Biochemist: What is the target, and where does the binder sit?

Structural biologist: It is a DUF2384 domain-containing protein from Pseudomonadaceae. The site combines helical residues with neighbouring loops and the C-terminal tail of the sequence shown. Every structure and binding outcome here is computed rather than measured.

Biochemist: The target sequence is: MHTFVKHISGKYLIELPEQLVRSMHITAGDRLYIWEVTADGMKRIVVTSSPVHPEAPSMSDACHENHYQVQQLENLALTIFSSREMADRWLSNPKGYLNGLSPLEAARGGRMDEVMERLAQLKSGYF

The starting binder is a nanobody: QVQLQESGGGLVQSGGSLRLSCAASRNIDDIQIMGWYRQAPGNQRELVASILSGGGTNYVDSVKGRFTISRDIAENTVYLQMNSLNPEDTAVYYCKGGELLDDGLAKYWGKGTQVTVSS

Co-folded model of the target and the binder:
Amino acid sequence: MHTFVKHISGKYLIELPEQLVRSMHITAGDRLYIWEVTADGMKRIVVTSSPVHPEAPSMSDACHENHYQVQQLENLALTIFSSREMADRWLSNPKGYLNGLSPLEAARGGRMDEVMERLAQLKSGYF
Amino acid sequence: QVQLQESGGGLVQSGGSLRLSCAASRNIDDIQIMGWYRQAPGNQRELVASILSGGGTNYVDSVKGRFTISRDIAENTVYLQMNSLNPEDTAVYYCKGGELLDDGLAKYWGKGTQVTVSS
């Protein structure tokens, strides 16, 4: 199956084939994750329904990637909160909207985008 | 849970200045974002300026260079210094606070203070 890129009002759009929508149980408003994956000098676009990278690395590689992502989250939190203590407390406390995970646990479990979205909205100034 | 009280509004001539104050009932270091919104008659509330407890600020383009948001933690107060006012700045100005809680972002509004800029 294939689709075409459409350029409408300054946006690049693709139609999801109906067969794919049904087989993956996609509905309007669902969040999809888009990845640029490079292998053997070739780039490809991968779309997933979860925040887990489609070339999930070995356990060792996943730990290294998560470390950098956790550092990014910690640095962003420090720009939001007035102290390291307040940032660390928020990052370590369970959140209902994360199904009882803390922001740090969610980030380590591949849910970085969900946590970052909350903080990025505040950093933009709109709330 | 957080009460916000605005003051400093009033009538001012075009080109004049005002400073708005927003006193909070709790330590503003515990409120991750505070800001000013305004509403002219017949319009929706719109963002004017915001300040993070970490220090970062944002301004809508129409007030950049004229308005300055700041805070005094010791007085639990957020300020909006408004310079070079014009009649288009006429509105009710509302203080807003945003607190990151475990169940999301809690939002608090003040009662508003009127700013009127005469031509």
């Amino acid at each position: 199956m294939h689709t075409f890129v459409k350029h409408i009002s300054g946006k690049y759009l693709i139609e999801l084939p109906e067969q794919l929508v049904r087989s993956m149980h996609i509905t309007a408003g669902d969040r999809l994750y888009i990845w640029e994956v490079t292998a053997d000098g070739m780039k490809r676009i991968v779309v997933t329904s979860s925040p887990v990278h489609p070339e999930a690395p070995s356990m060792s590689d996943a730990c290294h990637e998560n470390h950098y992502q956790v550092q990014q989250l910690e640095n962003l939190a420090l720009t939001i909160f007035s102290s390291r203590e307040m940032a660390d407390r928020w990052l370590s406390n369970p959140k209902g909207y994360l199904n009882g995970l803390s922001p740090l646990e969610a980030a380590r479990g591949g849910r970085m985008d969900e946590v970052m979205e909350r903080l990025a909205q505040l950093k933009s100034g709109y709330f | 849970q957080v009460q916000l009280q605005e003051s400093g509004g009033g009538l001012v001539q075009s080109g004049g200045s005002l400073r708005l104050s927003c006193a909070a009932s709790r330590n503003i270091d515990d409120i991750q974002i505070m800001g000013w919104y305004r509403q002219a008659p017949g319009n929706q509330r719109e963002l004017v300026a915001s300040i993070l407890s970490g220090g970062g600020t944002n301004y809508v383009d129409s007030v950049k260079g004229r308005f300055t948001i700041s805070r005094d933690i010791a007085e639990n107060t957020v300020y909006l210094q408004m310079n070079s006012l014009n009649p288009e700045d006429t509105a009710v100005y509302y203080c807003k606070g945003g607190e990151l809680l475990d169940d999301g972002l809690a939002k608090y509004w003040g009662k508003g203070t009127q700013v009127t800029v005469s031509s």

Numbering runs sequentially along each chain, with no antibody scheme. What does K96H, in the binder's CDR3, do?

Structural biologist: It underperforms the starting design in silico. Binder K96 lies against target F127 and hydrogen-bonds to its backbone, whereas histidine only grazes target S124 and G125. Binder I33 also loses F127. Lysine's reach and charged tip probably suit the end of the target chain better than a short ring does. The edit is dropped.

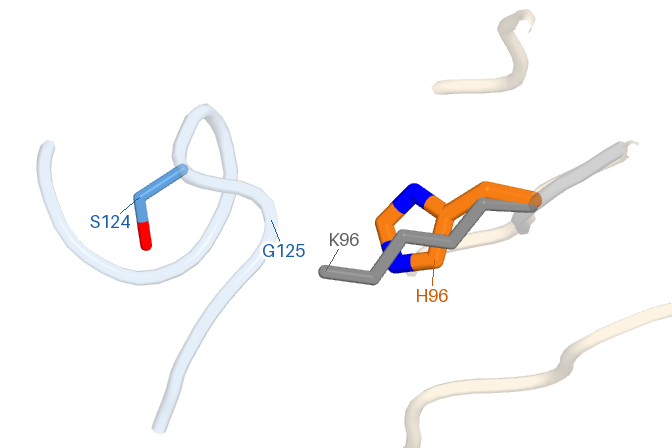
K96H near target S124 and G125, with the old binder laid onto the new pose, the old side chain gray, the new one orange and target residues blue. In every panel, a dashed line is a polar contact in that particular model; only those that persist from model to model count as bonds in the text.

Biochemist: What about S53Y in CDR2 with G97N in CDR3?

Structural biologist: In silico, the pair underperforms the start by a wide margin. Binder S53 hydrogen-bonds to the backbone of target I80 and S82; tyrosine gives that up and rests on target M86. The pose shifts, and although binder E99 gains a salt bridge to target K95, binder Q32, L52 and L100 lose hydrophobic contacts. The ring may be too bulky, but N97, which skims target F127 as glycine does, could share the blame.

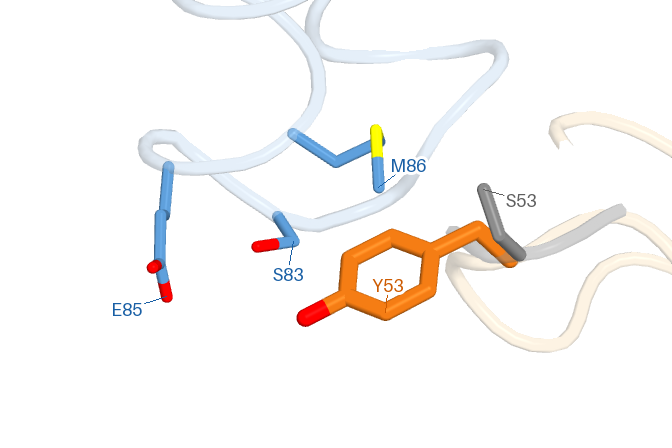
S53Y with target S83, E85 and M86, the old binder laid onto the new pose.

Biochemist: And D30I in CDR1 with L101Y in CDR3?

Structural biologist: That variant underperforms the start in silico. Before and after, binder position 30 only brushes target M86, and position 101 target W90 and K95, so the new side chains find little to cover. Elsewhere, binder Y37 stops packing on target F127, but the contacts offer no clear explanation.

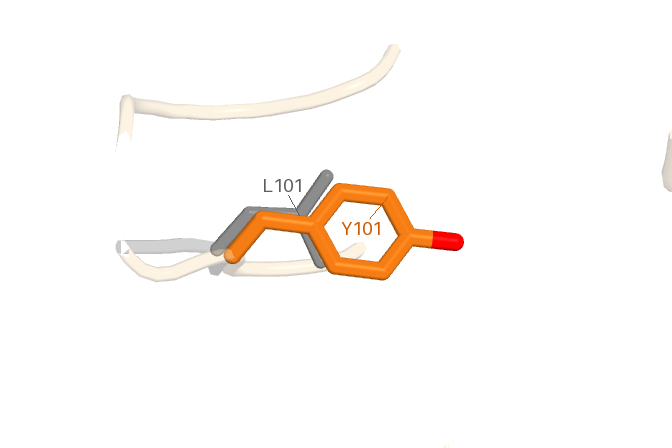
L101Y, with no target residue close enough to be drawn.

Biochemist: How do I33T in CDR1 and S53L fare?

Structural biologist: Together they underperform in silico, so the start remains the best design so far. Binder I33 covers target L122, G125 and F127. Threonine adds a hydrogen bond to the L122 backbone but loses G125 and offers less nonpolar surface. Leucine at 53 trades serine's hydrogen bonds for contact with target S82. Either trade could be the costly one.

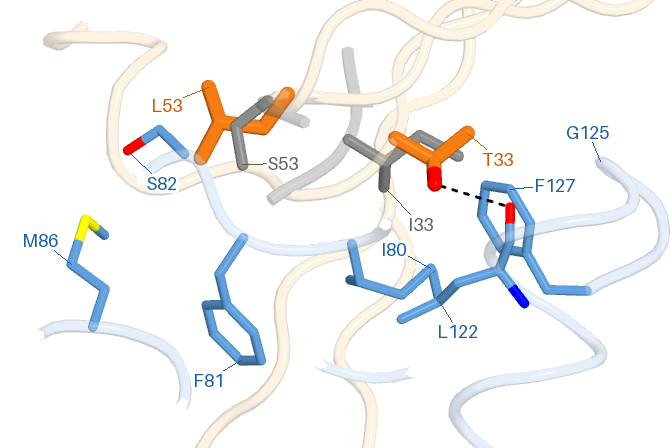
I33T and S53L with target I80, F81, S82, M86, L122, G125 and F127.

Biochemist: What happens with D102Y, in CDR3?

Structural biologist: It outperforms the start in silico and becomes the best design so far. Binder D102 forms a salt bridge with target K95. Tyrosine gives that up, keeps the backbone hydrogen bond to target G96, and lies across P94, K95 and G96. A ring against proline and lysine's carbon chain seems worth more than a charge pair that water can compete with. The gain comes despite binder S50 losing its hydrogen bond to target G125.

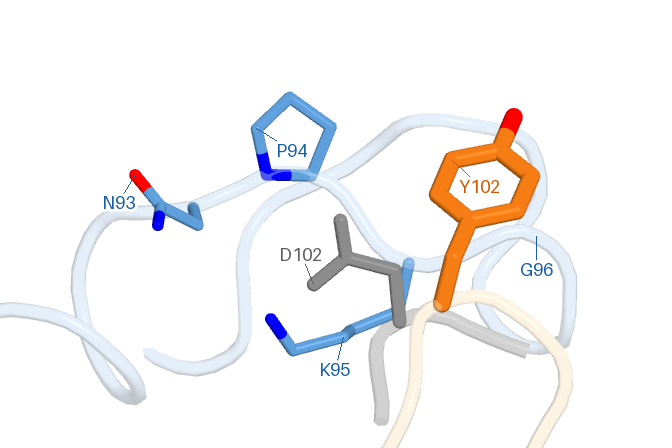
D102Y with target N93, P94, K95 and G96.

Biochemist: With Y102 in place, what does S53K do?

Structural biologist: It heavily underperforms the best design so far in silico. Serine at 53 hydrogen-bonds to the target I80 backbone; with lysine, the binder has no reliable modelled placement, so there are no new contacts to read. As the only edit, it suggests that this close approach to the target cannot accommodate a long, charged side chain.

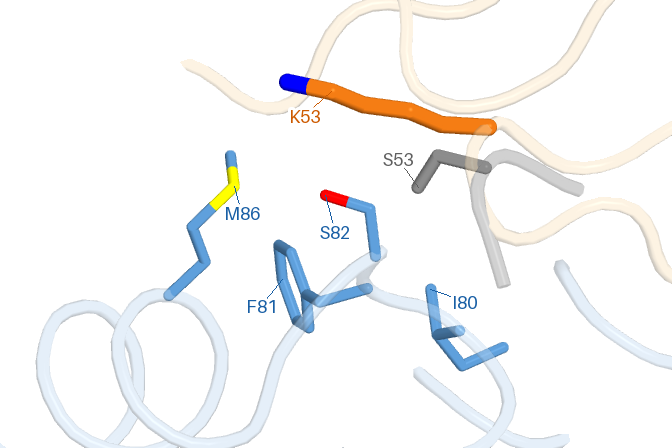
S53K with target I80, F81, S82 and M86.

Biochemist: And S50K in CDR2 with Y102L?

Structural biologist: This pair also underperforms badly in silico and is discarded. Binder S50 sits against target G125, and Y102 against the target's P94 loop, but the variant yields no trustworthy complex. Lysine may crowd the tail, or leucine may be a poor substitute for a flat ring; this round cannot separate them.

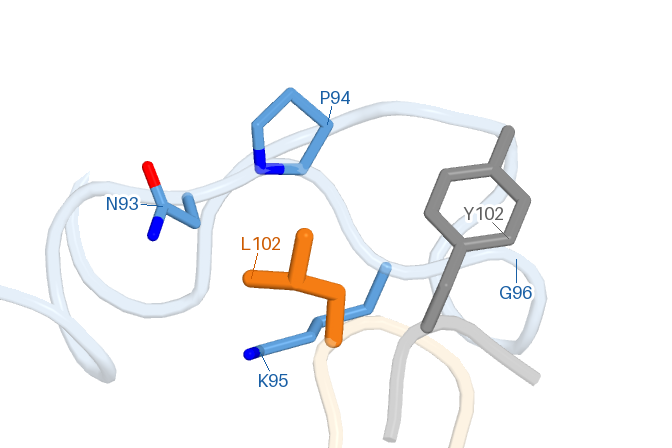
Y102L with target N93, P94, K95 and G96.

Biochemist: What comes of G98R and L100F, both in CDR3?

Structural biologist: They underperform severely in silico. In the best design so far, binder L100 nestles among target F81, W90, R118 and L122, while binder G98 hardly reaches target F127. With both enlarged, the binding position is too uncertain to interpret. Phenylalanine might overfill that largely hydrophobic patch, or arginine might disturb the binder's loop.

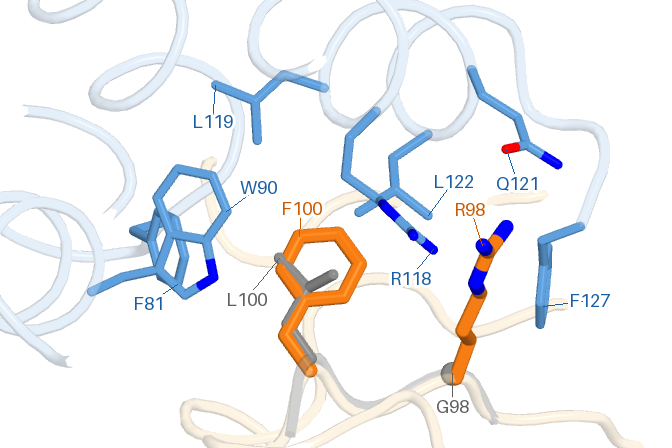
L100F and G98R with target F81, W90, R118, L119, Q121, L122 and F127, the variant laid onto the earlier design's pose.

Biochemist: How about S53A and G54A, in CDR2?

Structural biologist: The double alanine outperforms the best design so far in silico, and both edits are kept alongside Y102. Binder A53 hydrogen-bonds to target I80 through its own backbone and packs against F81 and S82. A54 retains glycine's backbone bond to I80 and adds packing on target T79 and I80. Binder D30 also settles against target M86. Methyl groups plausibly fill small gaps while letting the backbones stay close, though neither edit can be credited alone.

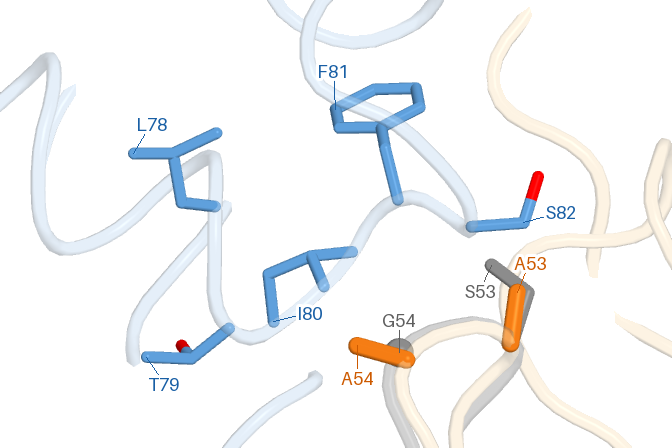
G54A and S53A with target L78, T79, I80, F81 and S82.

Biochemist: What do Y102S and G104N do in CDR3?

Structural biologist: In silico they underperform the double-alanine design. Serine at 102 hydrogen-bonds to the target P94 backbone but lacks the ring's coverage of P94 through G96. Binder G104 lightly touches target Y97 and R118, and asparagine makes no lasting contact. Lost packing is a likely cause, though replacing glycine may also matter.

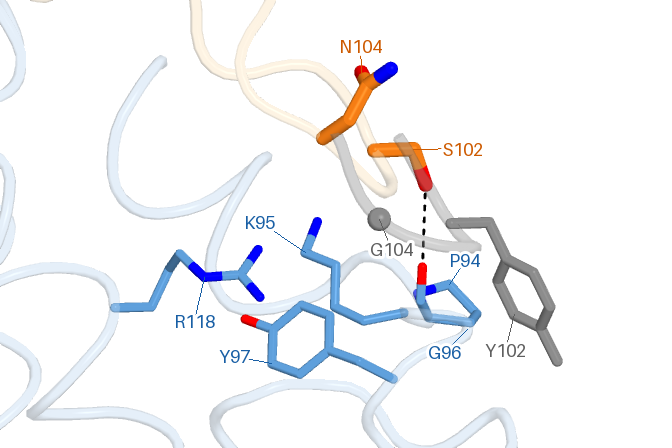
Y102S and G104N with target P94, K95, G96, Y97 and R118.

Biochemist: And G98D by itself?

Structural biologist: It underperforms sharply in silico. Binder G98 makes only glancing contact with target F127, yet aspartate leaves the binder without a dependable predicted position. Glycine may be needed for the shape of CDR3, or because there is little room beside F127. A residue can matter while making almost no contact.

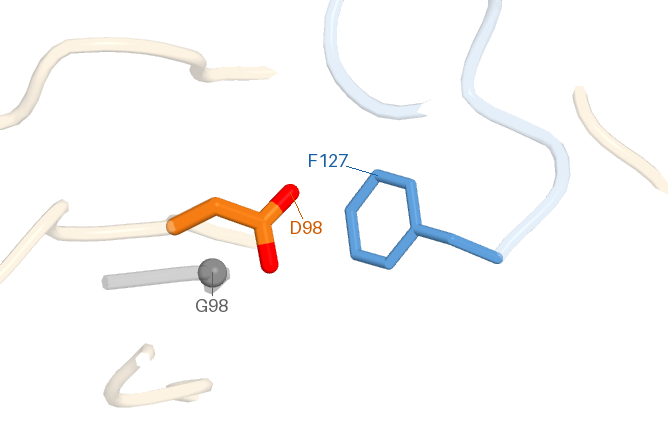
G98D with target F127.

Biochemist: What about A53S with G98M?

Structural biologist: The combination strongly underperforms in silico, so A53 and G98 stay. Serine regains its hydrogen bonds to the target I80 and S82 backbone but loses alanine's packing. Methionine does reach target L122 and F127, so extra contact is no guarantee of improvement. Since serine works in earlier designs and every variant replacing G98 fares poorly, I suspect the methionine more, whose lack of charge points toward size or loop shape.

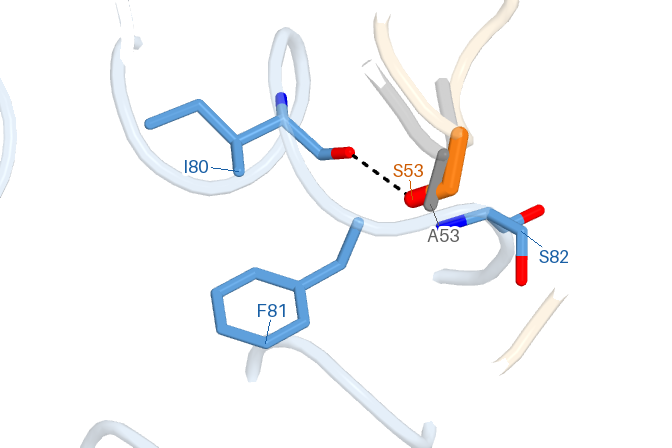
A53S with target I80, F81 and S82.

Biochemist: What if A54G and Y102D restore the starting residues there?

Structural biologist: The reversal underperforms the best design so far in silico. Binder G54 keeps the backbone bond to target I80 but loses the packing on T79 and I80. D102 recovers the salt bridge with target K95 while letting go of P94 and G96. That agrees with the earlier preference for tyrosine, though it leaves the separate worth of A54 unknown.

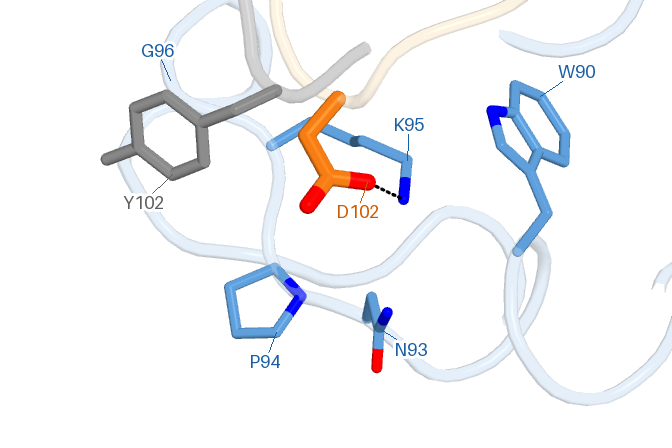
Y102D with target W90, N93, P94, K95 and G96.

Biochemist: How do D29L in CDR1 and L105I in CDR3 turn out?

Structural biologist: They outperform the best design so far in silico, and both carry forward. Binder L29 keeps aspartate's packing and backbone hydrogen bond with target S82. The visible change is at 105: leucine packs on target L122 alone, while isoleucine spans R118, Q121, L122 and F127. Nearby, binder Q32 gains L122, and Y37 moves its hydrogen bond from target F127 to G125. Isoleucine's branching may fit this helix face better, but removing the charge at 29 could contribute.

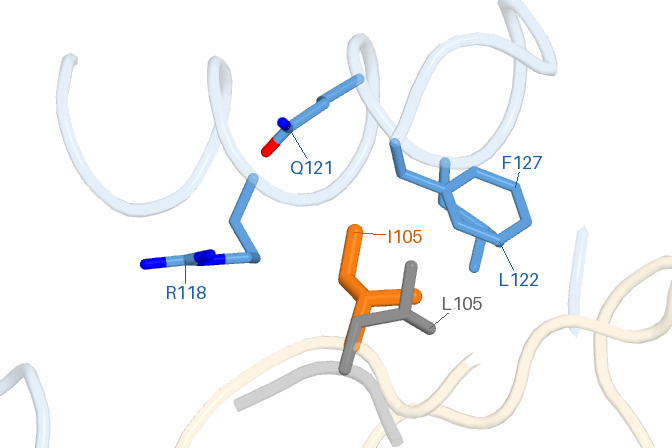
L105I with target R118, Q121, L122 and F127.

Biochemist: What about G97E and G104A, in CDR3?

Structural biologist: In silico, this variant underperforms by a large margin and is dropped. Binder E97 only skims target F127, as glycine does, and A104 still brushes target Y97 but no longer R118. Contacts around the tail rearrange, without clearly explaining so large a fall. These glycines may permit backbone shapes that CDR3 needs, though neither is tested alone.

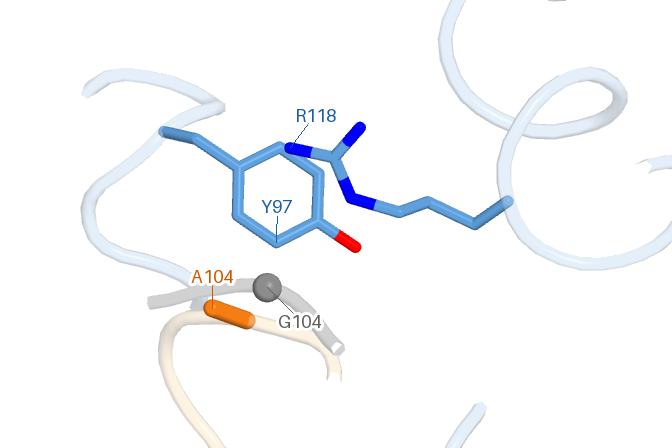
G104A with target Y97 and R118.

Biochemist: And Q32V in CDR1 with Y102F?

Structural biologist: They underperform the best design so far in silico. Binder V32 still contacts target I80, F81 and L122, and F102 reproduces tyrosine's contacts with the P94 loop. Elsewhere, binder I33 loses target K123, K96 its hydrogen bond to target G125, and I105 its contact with target R118. The fit may loosen subtly, but the contacts don't reveal which edit is responsible.

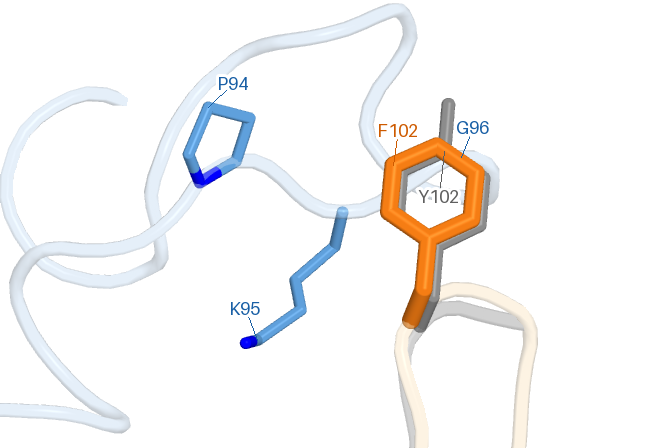
Y102F with target P94, K95 and G96.

Biochemist: Which design comes out best overall?

Structural biologist: The one carrying D29L, S53A, G54A, D102Y and L105I. It far outperforms the start in silico, and its interface is predicted with confidence. Its sequence is: QVQLQESGGGLVQSGGSLRLSCAASRNILDIQIMGWYRQAPGNQRELVASILAAGGTNYVDSVKGRFTISRDIAENTVYLQMNSLNPEDTAVYYCKGGELLYDGIAKYWGKGTQVTVSS

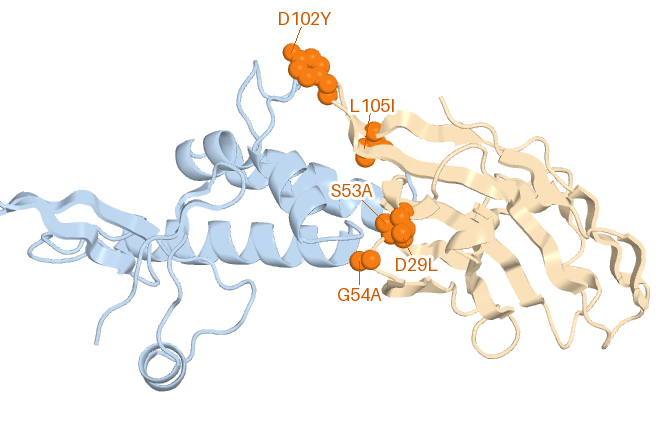
The whole final complex, with the target pale blue, the binder pale orange and side chains that differ from the start as orange spheres.

Biochemist: So what does this target want from a binder?

Structural biologist: The predictions favor nonpolar packing supported by hydrogen bonds to the target's backbone. Binder Q32, I33, L52, L100 and I105 cover the surface around target I80, F81, W90 and L122, with branched aliphatic side chains doing most of the covering. Small residues, here alanines at binder 53 and 54, suit the stretch from target T79 to S82, which L29 also touches. Tyrosine at binder 102 suits the target's P94 loop better than a salt bridge does. The target's tail is held by binder Y37, L47, K96 and K107, with lysine preferred to histidine at 96.

The predictions argue against long or bulky side chains at binder 53 and against replacing G98. They also favor keeping binder S50, G97 and G104, although that evidence comes only from paired edits.